# Engineering an antibody Fv against a DNA packaging protein

The target is a QLRG-family DNA packaging protein from Negativicutes.

Target sequence (residues unprefixed below): MILEELKNYLRTDSNEDDPLIERLAEIADSYIRNSVSNYDEKMKNSDFVKLSDMAKLAIVAELYENRNDTKQQDYSFTIRSIIEQLKWSY

Starting Fv (heavy H: and light L:, each numbered sequentially): VH: QVQLVQSGAEVKKPGASVKVSCKASGYTFTDYGIHWVRQAPGQGLEWMGRIIPYNGDTKYAPRLQDRVTMTRDTSTSTVYMELSSLRSEDTAVYYCARDLGNYYNPMAVWGQGTTVTVSS VL: DVVMTQSPLSLPVTLGQPASISCKSSQSLFLNLLGNFLNWFQQRPGQSPRRLIYKASKRDSGVPDRFSGSGSGTDFTLKISRVEAEDVGVYYCMQGLYYPFTFGQGTRLEIK

Here is the predicted structure of the unmutated complex.
């Protein structure tokens, strides 16, 4: 997934946050990979790849939209639900 | 037991290249990033870059990006750092270090270090 | 680059007394949901660095509870509640949010 696709999803037209958005994309990839067993085998399934990409976008959007909030919490219920589907559906 | 074992000490002349290896064991090699950090004698720590062994993706410190190359061999669970056009300023101990994911556990496990001496 | 500034750079301490090391970053290291991307390392004489603290305040496994980290955003502190002889070495803070990752200059802790 490339930076321009991420920026379109986030609806940002500035370059000011590009380094942060790229870092958040790395963090999201790492989070998904570490949350799901047999990730490399599951990535051979195109449906898993599509759901994983959707999870990545959702995670990046939540991190980016909440970046200035000072309270620390877990990811939303929606993101946790997608991660559970990735763990068990493939 | 997670371990990172580095190749032995090197002595090089200015203008040469050095390639340091870092062999990982005790975990799934492709799950975690590997960073390289160097320390000149009596000096602090300098981050050189990192490689993601899963896909080979790299990020390098801008000061070094024209001279450093990091690669990996997944069949031997080994990463390599190559520094070219060596100068005396490159004399340092070179460390590899594994994160627990790029997320929030960088450089949790360190190799023993590899001394590289660059002298005329 | 994010500049990491440690103080003091030299810290002589009497055995059994507390020690405190400050680390300031030129940019905030806090992200909501993820915490602070601030790490503390110890390097004993002649050894590789060892990570003590991650996420500003979480101790690594095997790190004695006399070590604690605190702070958020741009201002961070490492404290040793009672310094022991084995604590001699150099302490580095490091930010891991923005590339390139950057270390503070180091704080040399010695027993006086």
């Amino acid at each position: 997934m490339i930076l321009e696709e991420l920026k379109n999803y986030l609806r940002t037209d500035s370059n000011e946050d590009d380094p942060l958005i790229e870092r958040l994309a790395e963090i999201a990839d790492s989070y998904i990979r570490n949350s799901v067993s047999n990730y490399d085998e599951k990535m051979k399934n195109s449906d898993f790849v599509k759901l994983s990409d959707m999870a990545k976008l959702a995670i990046v959007a939540e991190l980016y939209e909440n970046r200035n909030d000072t309270k620390q919490q877990d990811y939303s219920f929606t993101i946790r639900s997608i991660i559970e589907q990735l763990k068990w559906s493939y | 037991q997670v371990q990172l074992v580095q190749s032995g000490a090197e002595v090089k002349k200015p203008g040469a290249s050095v390639k340091v290896s870092c062999k990982a064991s005790g975990y799934t090699f492709t799950d975690y990033g590997i960073h390289w950090v160097r320390q000149a004698p009596g000096q602090g720590l300098e981050w050189m870059g990192r490689i993601i062994p899963y896909n080979g993706d790299t990020k390098y410190a801008p000061r070094l990006q024209d001279r450093v190359t990091m690669t990996r061999d997944t069949s031997t669970s080994t990463v390599y750092m190559e520094l070219s056009s060596l100068r005396s300023e490159d004399t340092a101990v070179y460390y590899c270090a594994r994160d627990l994911g790029n997320y929030y556990n960088p450089m949790a496990v360190w190799g023993q270090g590899t001394t590289v001496t660059v002298s005329s | 680059d994010v500049v990491m500034t440690q103080s003091p750079l030299s810290l002589p301490v009497t055995l059994g007394q507390p020690a405190s090391i400050s680390c300031k970053s030129s940019q905030s290291l806090f992200l909501n949901l993820l915490g602070n991307f601030l790490n503390w390392f110890q390097q004993r004489p002649g050894q590789s660095p060892r990570r003590l603290i991650y996420k500003a305040s979480k101790r690594d496994s095997g790190v004695p509870d006399r070590f604690s980290g605190s702070g958020s955003g741009t201002d961070f502190t490492l404290k040793i509640s009672r310094v022991e002889a084995e604590d001699v070495g150099v302490y580095y803070c490091m930010q891991g949010l923005y590339y390139p990752f950057t270390f503070g200059q180091g704080t040399r802790l010695e027993i006086k």

All structures and binding effects here are computed predictions, and experiments might show something different.

## Mutant 1

The changes are L:Phe30→Leu and L:Leu34→Met, both in CDR-L1. L:Phe30 grazes a target loop at Asp69, Thr70 and Gln72, while L:Leu34 rests on the helical residues Ile27 and Leu63. Predicted binding is about the same, so the starting design remains the reference, the best so far. L:Leu30 meets Thr70 and Gln72, and L:Met34 adds Tyr31, but L:Tyr98 leaves Leu20, perhaps offsetting these additions.

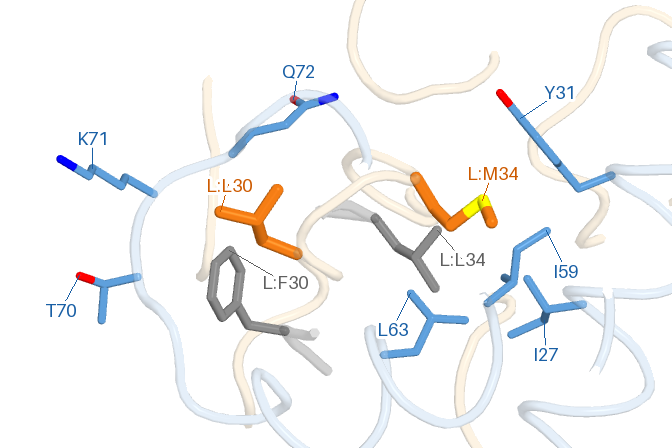
L:Phe30→Leu and L:Leu34→Met, with old side chains gray, new ones orange, and target residues including Ile27, Leu63 and Thr70 blue. Throughout, dashed lines are the polar contacts of just the one model drawn; the description keeps to bonds found in a majority of the models.

## Mutant 2

H:Arg50→Glu replaces a CDR-H2 residue salt-bridged to Glu26, and H:Tyr103→Trp enlarges a CDR-H3 ring lying against Ile27 and Tyr31. The result is a predicted loss. The tryptophan keeps both contacts, whereas H:Glu50 has no stable partner. Reversing the charge near Glu26 is the likelier cause.

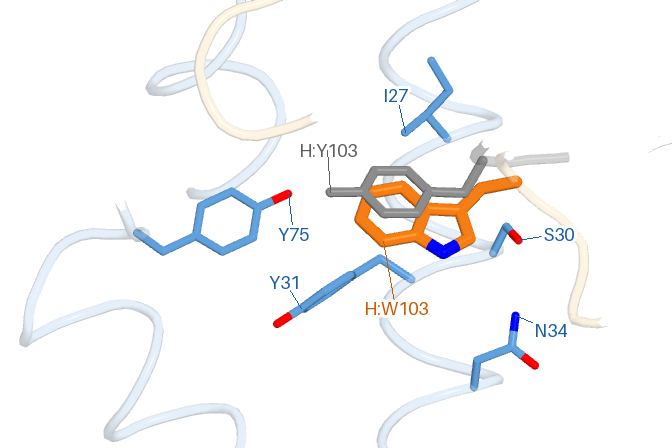
H:Tyr103→Trp beside Ile27 and Tyr31.

## Mutant 3

L:Leu31→Thr puts a smaller, polar residue where CDR-L1 touches Leu20. The model sees little difference, and the reference stands. The threonine contacts Leu63 instead, and L:Phe30 settles against Asp69 and Lys71, suggesting that the loop can adjust.

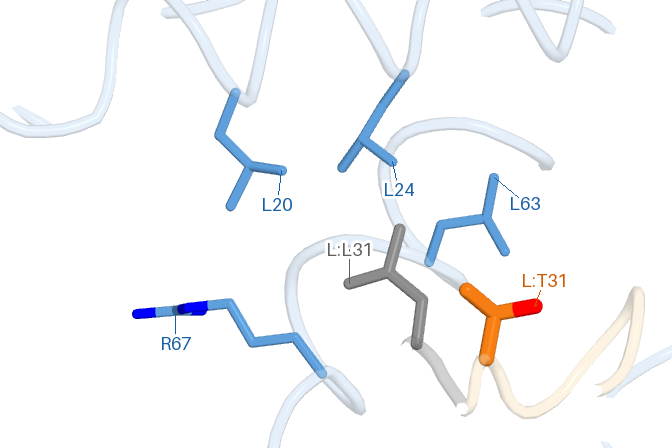
L:Leu31→Thr near Leu20 and Leu63.

## Mutant 4

L:Leu31→Gln alters the same Leu20 contact, alongside L:Gly96→Ala in CDR-L3, where the backbone hydrogen-bonds to Arg23. This mutant is expected to be a weaker binder. L:Ala96 keeps that bond, while L:Gln31 touches Leu24 and bonds to the Leu63 backbone. Burying an amide among leucines may be costly, though neither change is tested alone.

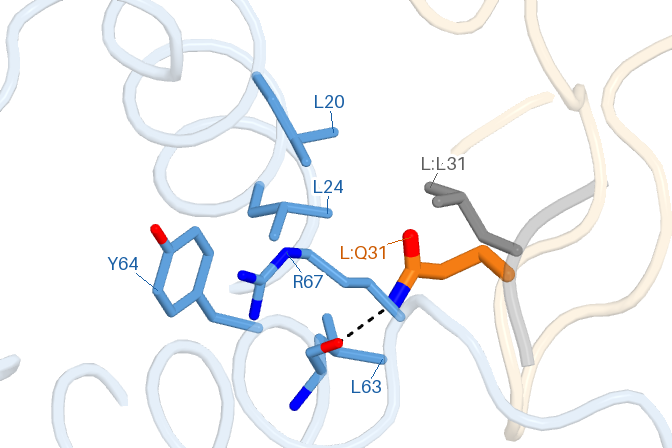
L:Leu31→Gln among Leu20, Leu24 and Leu63.

## Mutant 5

H:Tyr54→Trp is paired with H:Leu100→Ser. The CDR-H2 tyrosine lies against Arg33 and Asp40, and the CDR-H3 leucine brushes Asn34. Modelled binding hardly moves, and neither change is kept. H:Trp54 retains only Arg33, H:Ser100 makes no lasting contact, and H:Tyr103 leaves Ile27. The lost contacts appear to matter little.

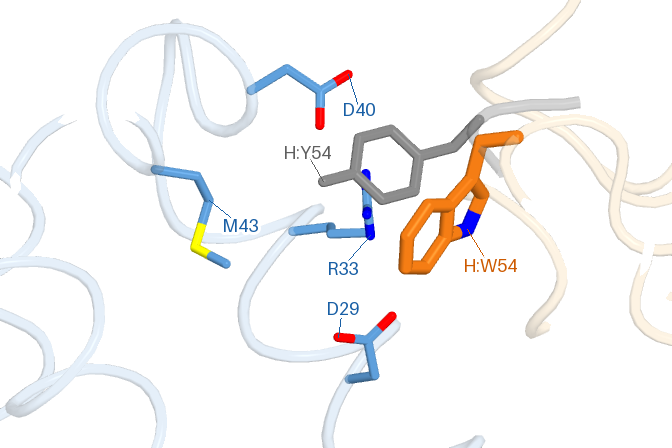
H:Tyr54→Trp near Arg33 and Asp40.

## Mutant 6

H:Ile52→Arg charges a CDR-H2 position with no stable contact, and L:Leu34→Tyr places a ring by Ile27 and Leu63. The pair gives a predicted gain and becomes the reference. L:Tyr34 keeps both neighbours and adds packing and a hydrogen bond with Tyr75, while H:Arg52 only skims Glu26 and Asp29. The tyrosine's reach and hydroxyl plausibly help, but so may a positive charge near those acids.

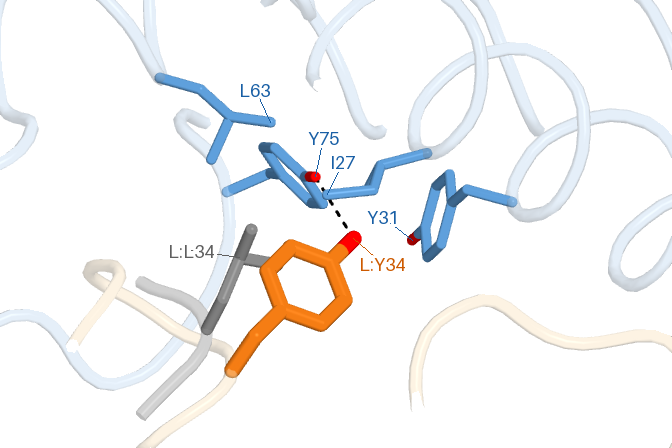
L:Leu34→Tyr with Ile27, Leu63 and Tyr75.

## Mutant 7

L:Tyr98→Arg replaces a CDR-L3 ring covering Pro19 and Leu20. By the model, this mutant is far less likely to bind. The arginine touches only Leu20, and hydrogen bonds from H:Gly101 to Ser30 and L:Asn32 to Asn66 disappear. A flexible, charged side chain probably suits this nonpolar patch poorly.

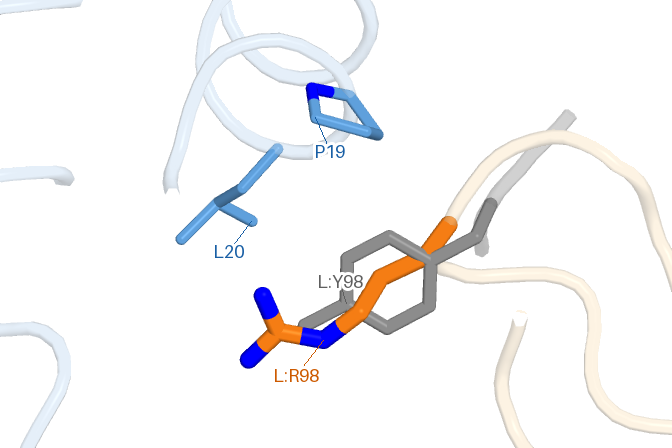
L:Tyr98→Arg beside Pro19 and Leu20.

## Mutant 8

L:Phe30→Tyr adds a hydroxyl to a ring now resting on Thr70, and L:Gly96→Asp adds an acid where the backbone bonds to Arg23. A stronger binder is expected, and both changes are carried forward. L:Tyr30 spreads across Asn68, Asp69 and Thr70 and hydrogen-bonds to the Asp69 backbone. L:Asp96 keeps its backbone bond and forms a salt bridge with Arg23. Either new polar interaction could explain the gain.

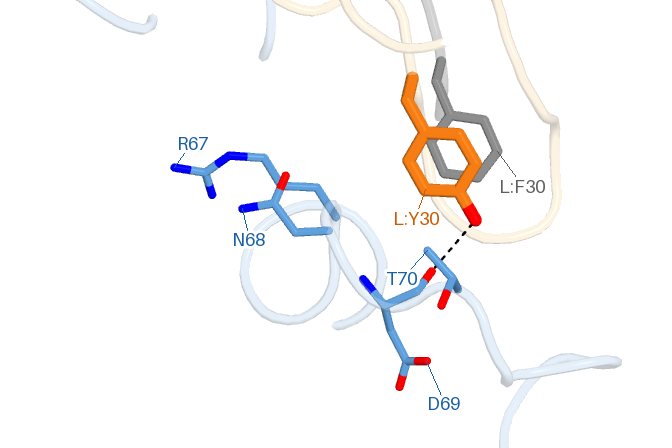
L:Phe30→Tyr with Asn68, Asp69 and Thr70.

## Mutant 9

L:Leu33→Ile alters a CDR-L1 residue lying along the loop from Gln72 to Tyr75, and L:Leu97→Trp enlarges a CDR-L3 residue touching Leu20. The model predicts a loss. The isoleucine keeps its neighbours and the tryptophan adds Arg23, Leu24 and Ile27. However, L:Leu31 and L:Asn32 lose interactions with Arg67, and H:Arg52 loses a salt bridge it has in the reference with Glu26. Extra local packing may come at the expense of the fit elsewhere.

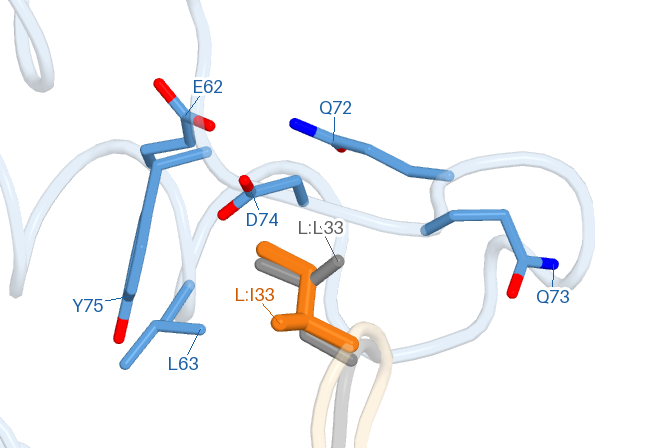
L:Leu33→Ile beside the stretch from Gln72 to Tyr75.

## Mutant 10

H:Gly101→Tyr adds a ring where CDR-H3 grazes Ser30 and Asn34, and L:Asp96→Trp replaces the acid paired with Arg23. A large predicted loss follows. H:Tyr101 scarcely reaches Asn34, the salt bridge vanishes, and H:Tyr103 loses its backbone bond to Arg23. Both the missing charge and the added bulk may contribute.

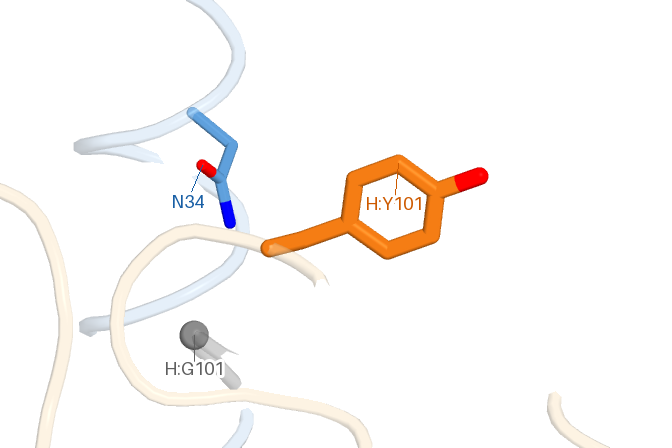
H:Gly101→Tyr near Asn34.

## Mutant 11

L:Asn32→Ile changes a CDR-L1 residue that nestles into the target loop, hydrogen-bonding to Gln72 and the backbones of Asn66 and Arg67. The mutant is expected to be a much weaker binder. Isoleucine touches Asn66 and Asp69 but makes none of these bonds, and its neighbours also lose contacts. The amide probably holds the two loops in register.

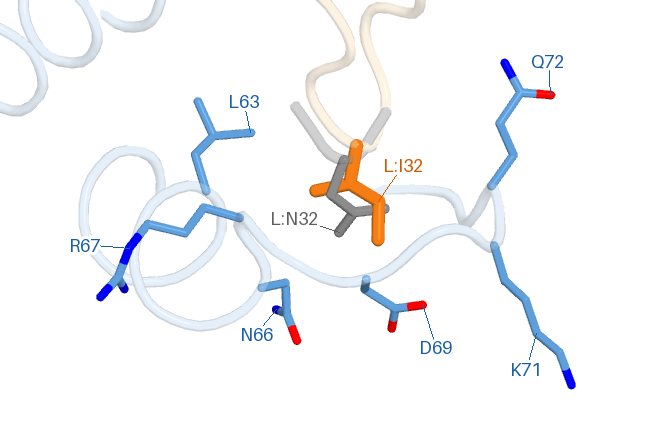
L:Asn32→Ile among Asn66, Arg67, Asp69 and Gln72.

## Mutant 12

L:Leu97→Tyr introduces a ring at the contact with Leu20. The prediction is essentially unchanged, so leucine stays. The tyrosine keeps that contact and gains a backbone bond to Arg23, which apparently brings little net benefit.

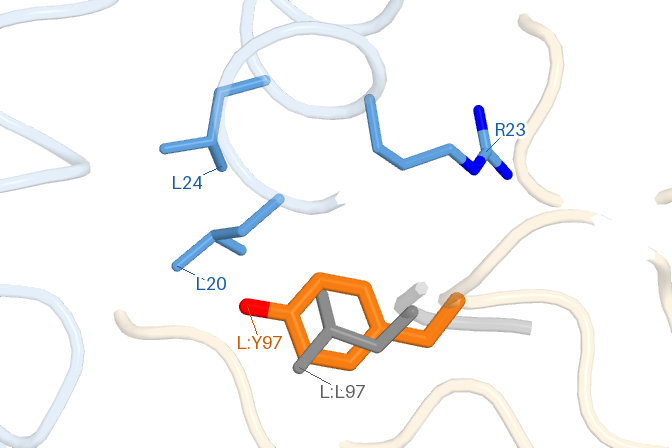
L:Leu97→Tyr near Leu20 and Arg23.

## Mutant 13

L:Tyr99→His shrinks a CDR-L3 ring that lies against Arg23 and Glu26 and hydrogen-bonds to the latter. The model finds this mutant more likely to bind, making it the reference. Histidine preserves those interactions, reaches Glu22 and forms a backbone-to-backbone hydrogen bond with Pro19. Meanwhile, H:Arg52 switches its salt bridge from Glu26 to Asp29. The smaller ring may let the loop sit closer to the helix.

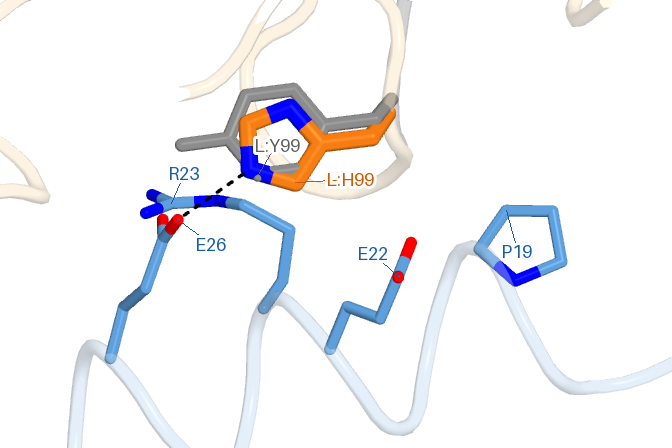
L:Tyr99→His with Pro19, Glu22, Arg23 and Glu26.

## Mutant 14

L:Leu33→Ile, along Gln72 to Tyr75, now accompanies L:Tyr98→Val, over Pro19 and Leu20. The outcome is a predicted loss. Valine keeps both contacts, but L:Ile33 misses Gln73 and L:His99 loses its bond to Pro19. Both mutants carrying L:Ile33 fare worse, which casts suspicion on its branching near the backbone without isolating it.

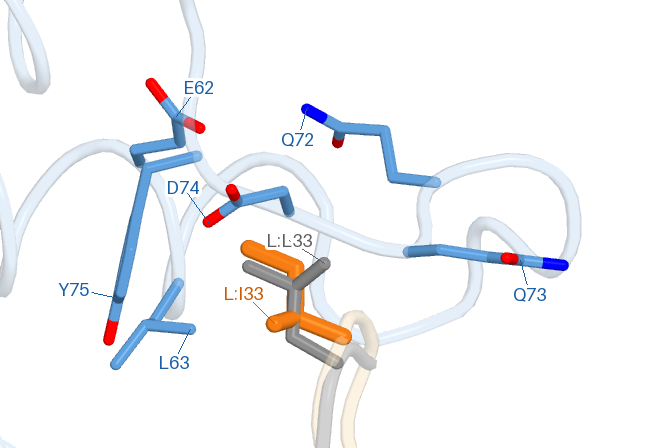
L:Leu33→Ile near Gln72, Gln73, Asp74 and Tyr75.

## Mutant 15

H:Met107→Leu alters a CDR-H3 residue with no stable target contact, and L:His99→Leu replaces the ring against Glu22, Arg23 and Glu26. Expected binding stays level, and the reference is retained. L:Leu99 gives up Glu26 but keeps Glu22, Arg23 and the backbone bond to Pro19. This suggests that fit matters more here than the side-chain hydrogen bond.

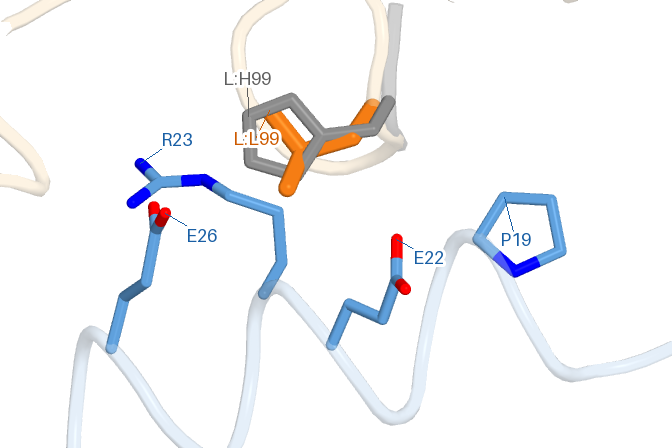
L:His99→Leu with Pro19, Glu22, Arg23 and Glu26.

## Mutant 16

L:Leu33→Phe brings an aromatic ring to the contact with Gln72 through Tyr75. The predicted loss is large. Phenylalanine misses Gln72, L:Asn32 no longer packs against Asn66, and H:Tyr103 leaves Glu26. The rigid ring is probably too bulky for this site.

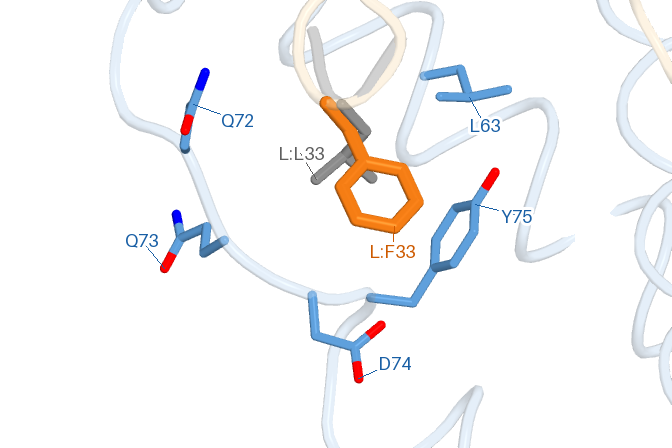
L:Leu33→Phe beside Leu63 and Gln72 to Tyr75.

## The final design and what the target wants

Mutant 13 is the best overall and is expected to be a much stronger binder than the starting Fv. It carries H:Ile52→Arg, L:Phe30→Tyr, L:Leu34→Tyr, L:Gly96→Asp and L:Tyr99→His.

Final sequence: VH: QVQLVQSGAEVKKPGASVKVSCKASGYTFTDYGIHWVRQAPGQGLEWMGRIRPYNGDTKYAPRLQDRVTMTRDTSTSTVYMELSSLRSEDTAVYYCARDLGNYYNPMAVWGQGTTVTVSS VL: DVVMTQSPLSLPVTLGQPASISCKSSQSLYLNLYGNFLNWFQQRPGQSPRRLIYKASKRDSGVPDRFSGSGSGTDFTLKISRVEAEDVGVYYCMQDLYHPFTFGQGTRLEIK

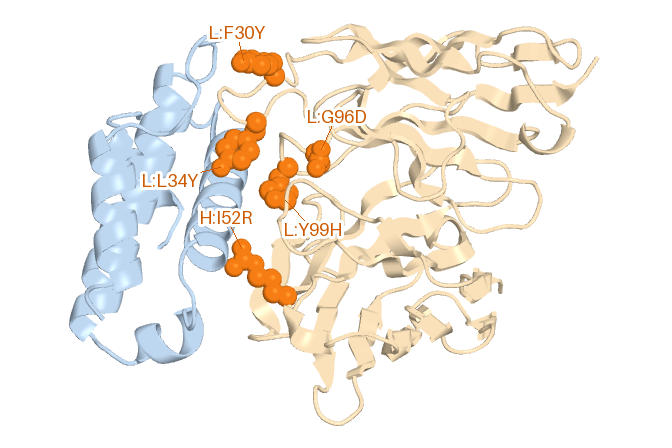
The final complex, with the target pale blue, the binder pale orange and the changed side chains as orange spheres.

The light chain carries most of the modelled interface. Against the target loop from Arg67 to Tyr75, the predictions favor the hydrogen-bonding amide of L:Asn32 and the shape of L:Leu33. They also favor tyrosines that both pack and hydrogen-bond at L:30 and L:34, although each arrives with a second change.

Along the helix from Pro19 to Asn34, they favor an aromatic ring at L:98, a medium-sized histidine or leucine at L:99, and complementary charges: L:Asp96 for Arg23, H:Arg50 for Glu26 and H:Arg52 for Asp29. The evidence for these charges also comes from paired changes.

The clearest things to avoid, by the model, are isoleucine at L:32, phenylalanine at L:33 and arginine at L:98. Combinations that remove the charge partners of Arg23 or Glu26 at L:96 or H:50 are also disfavored.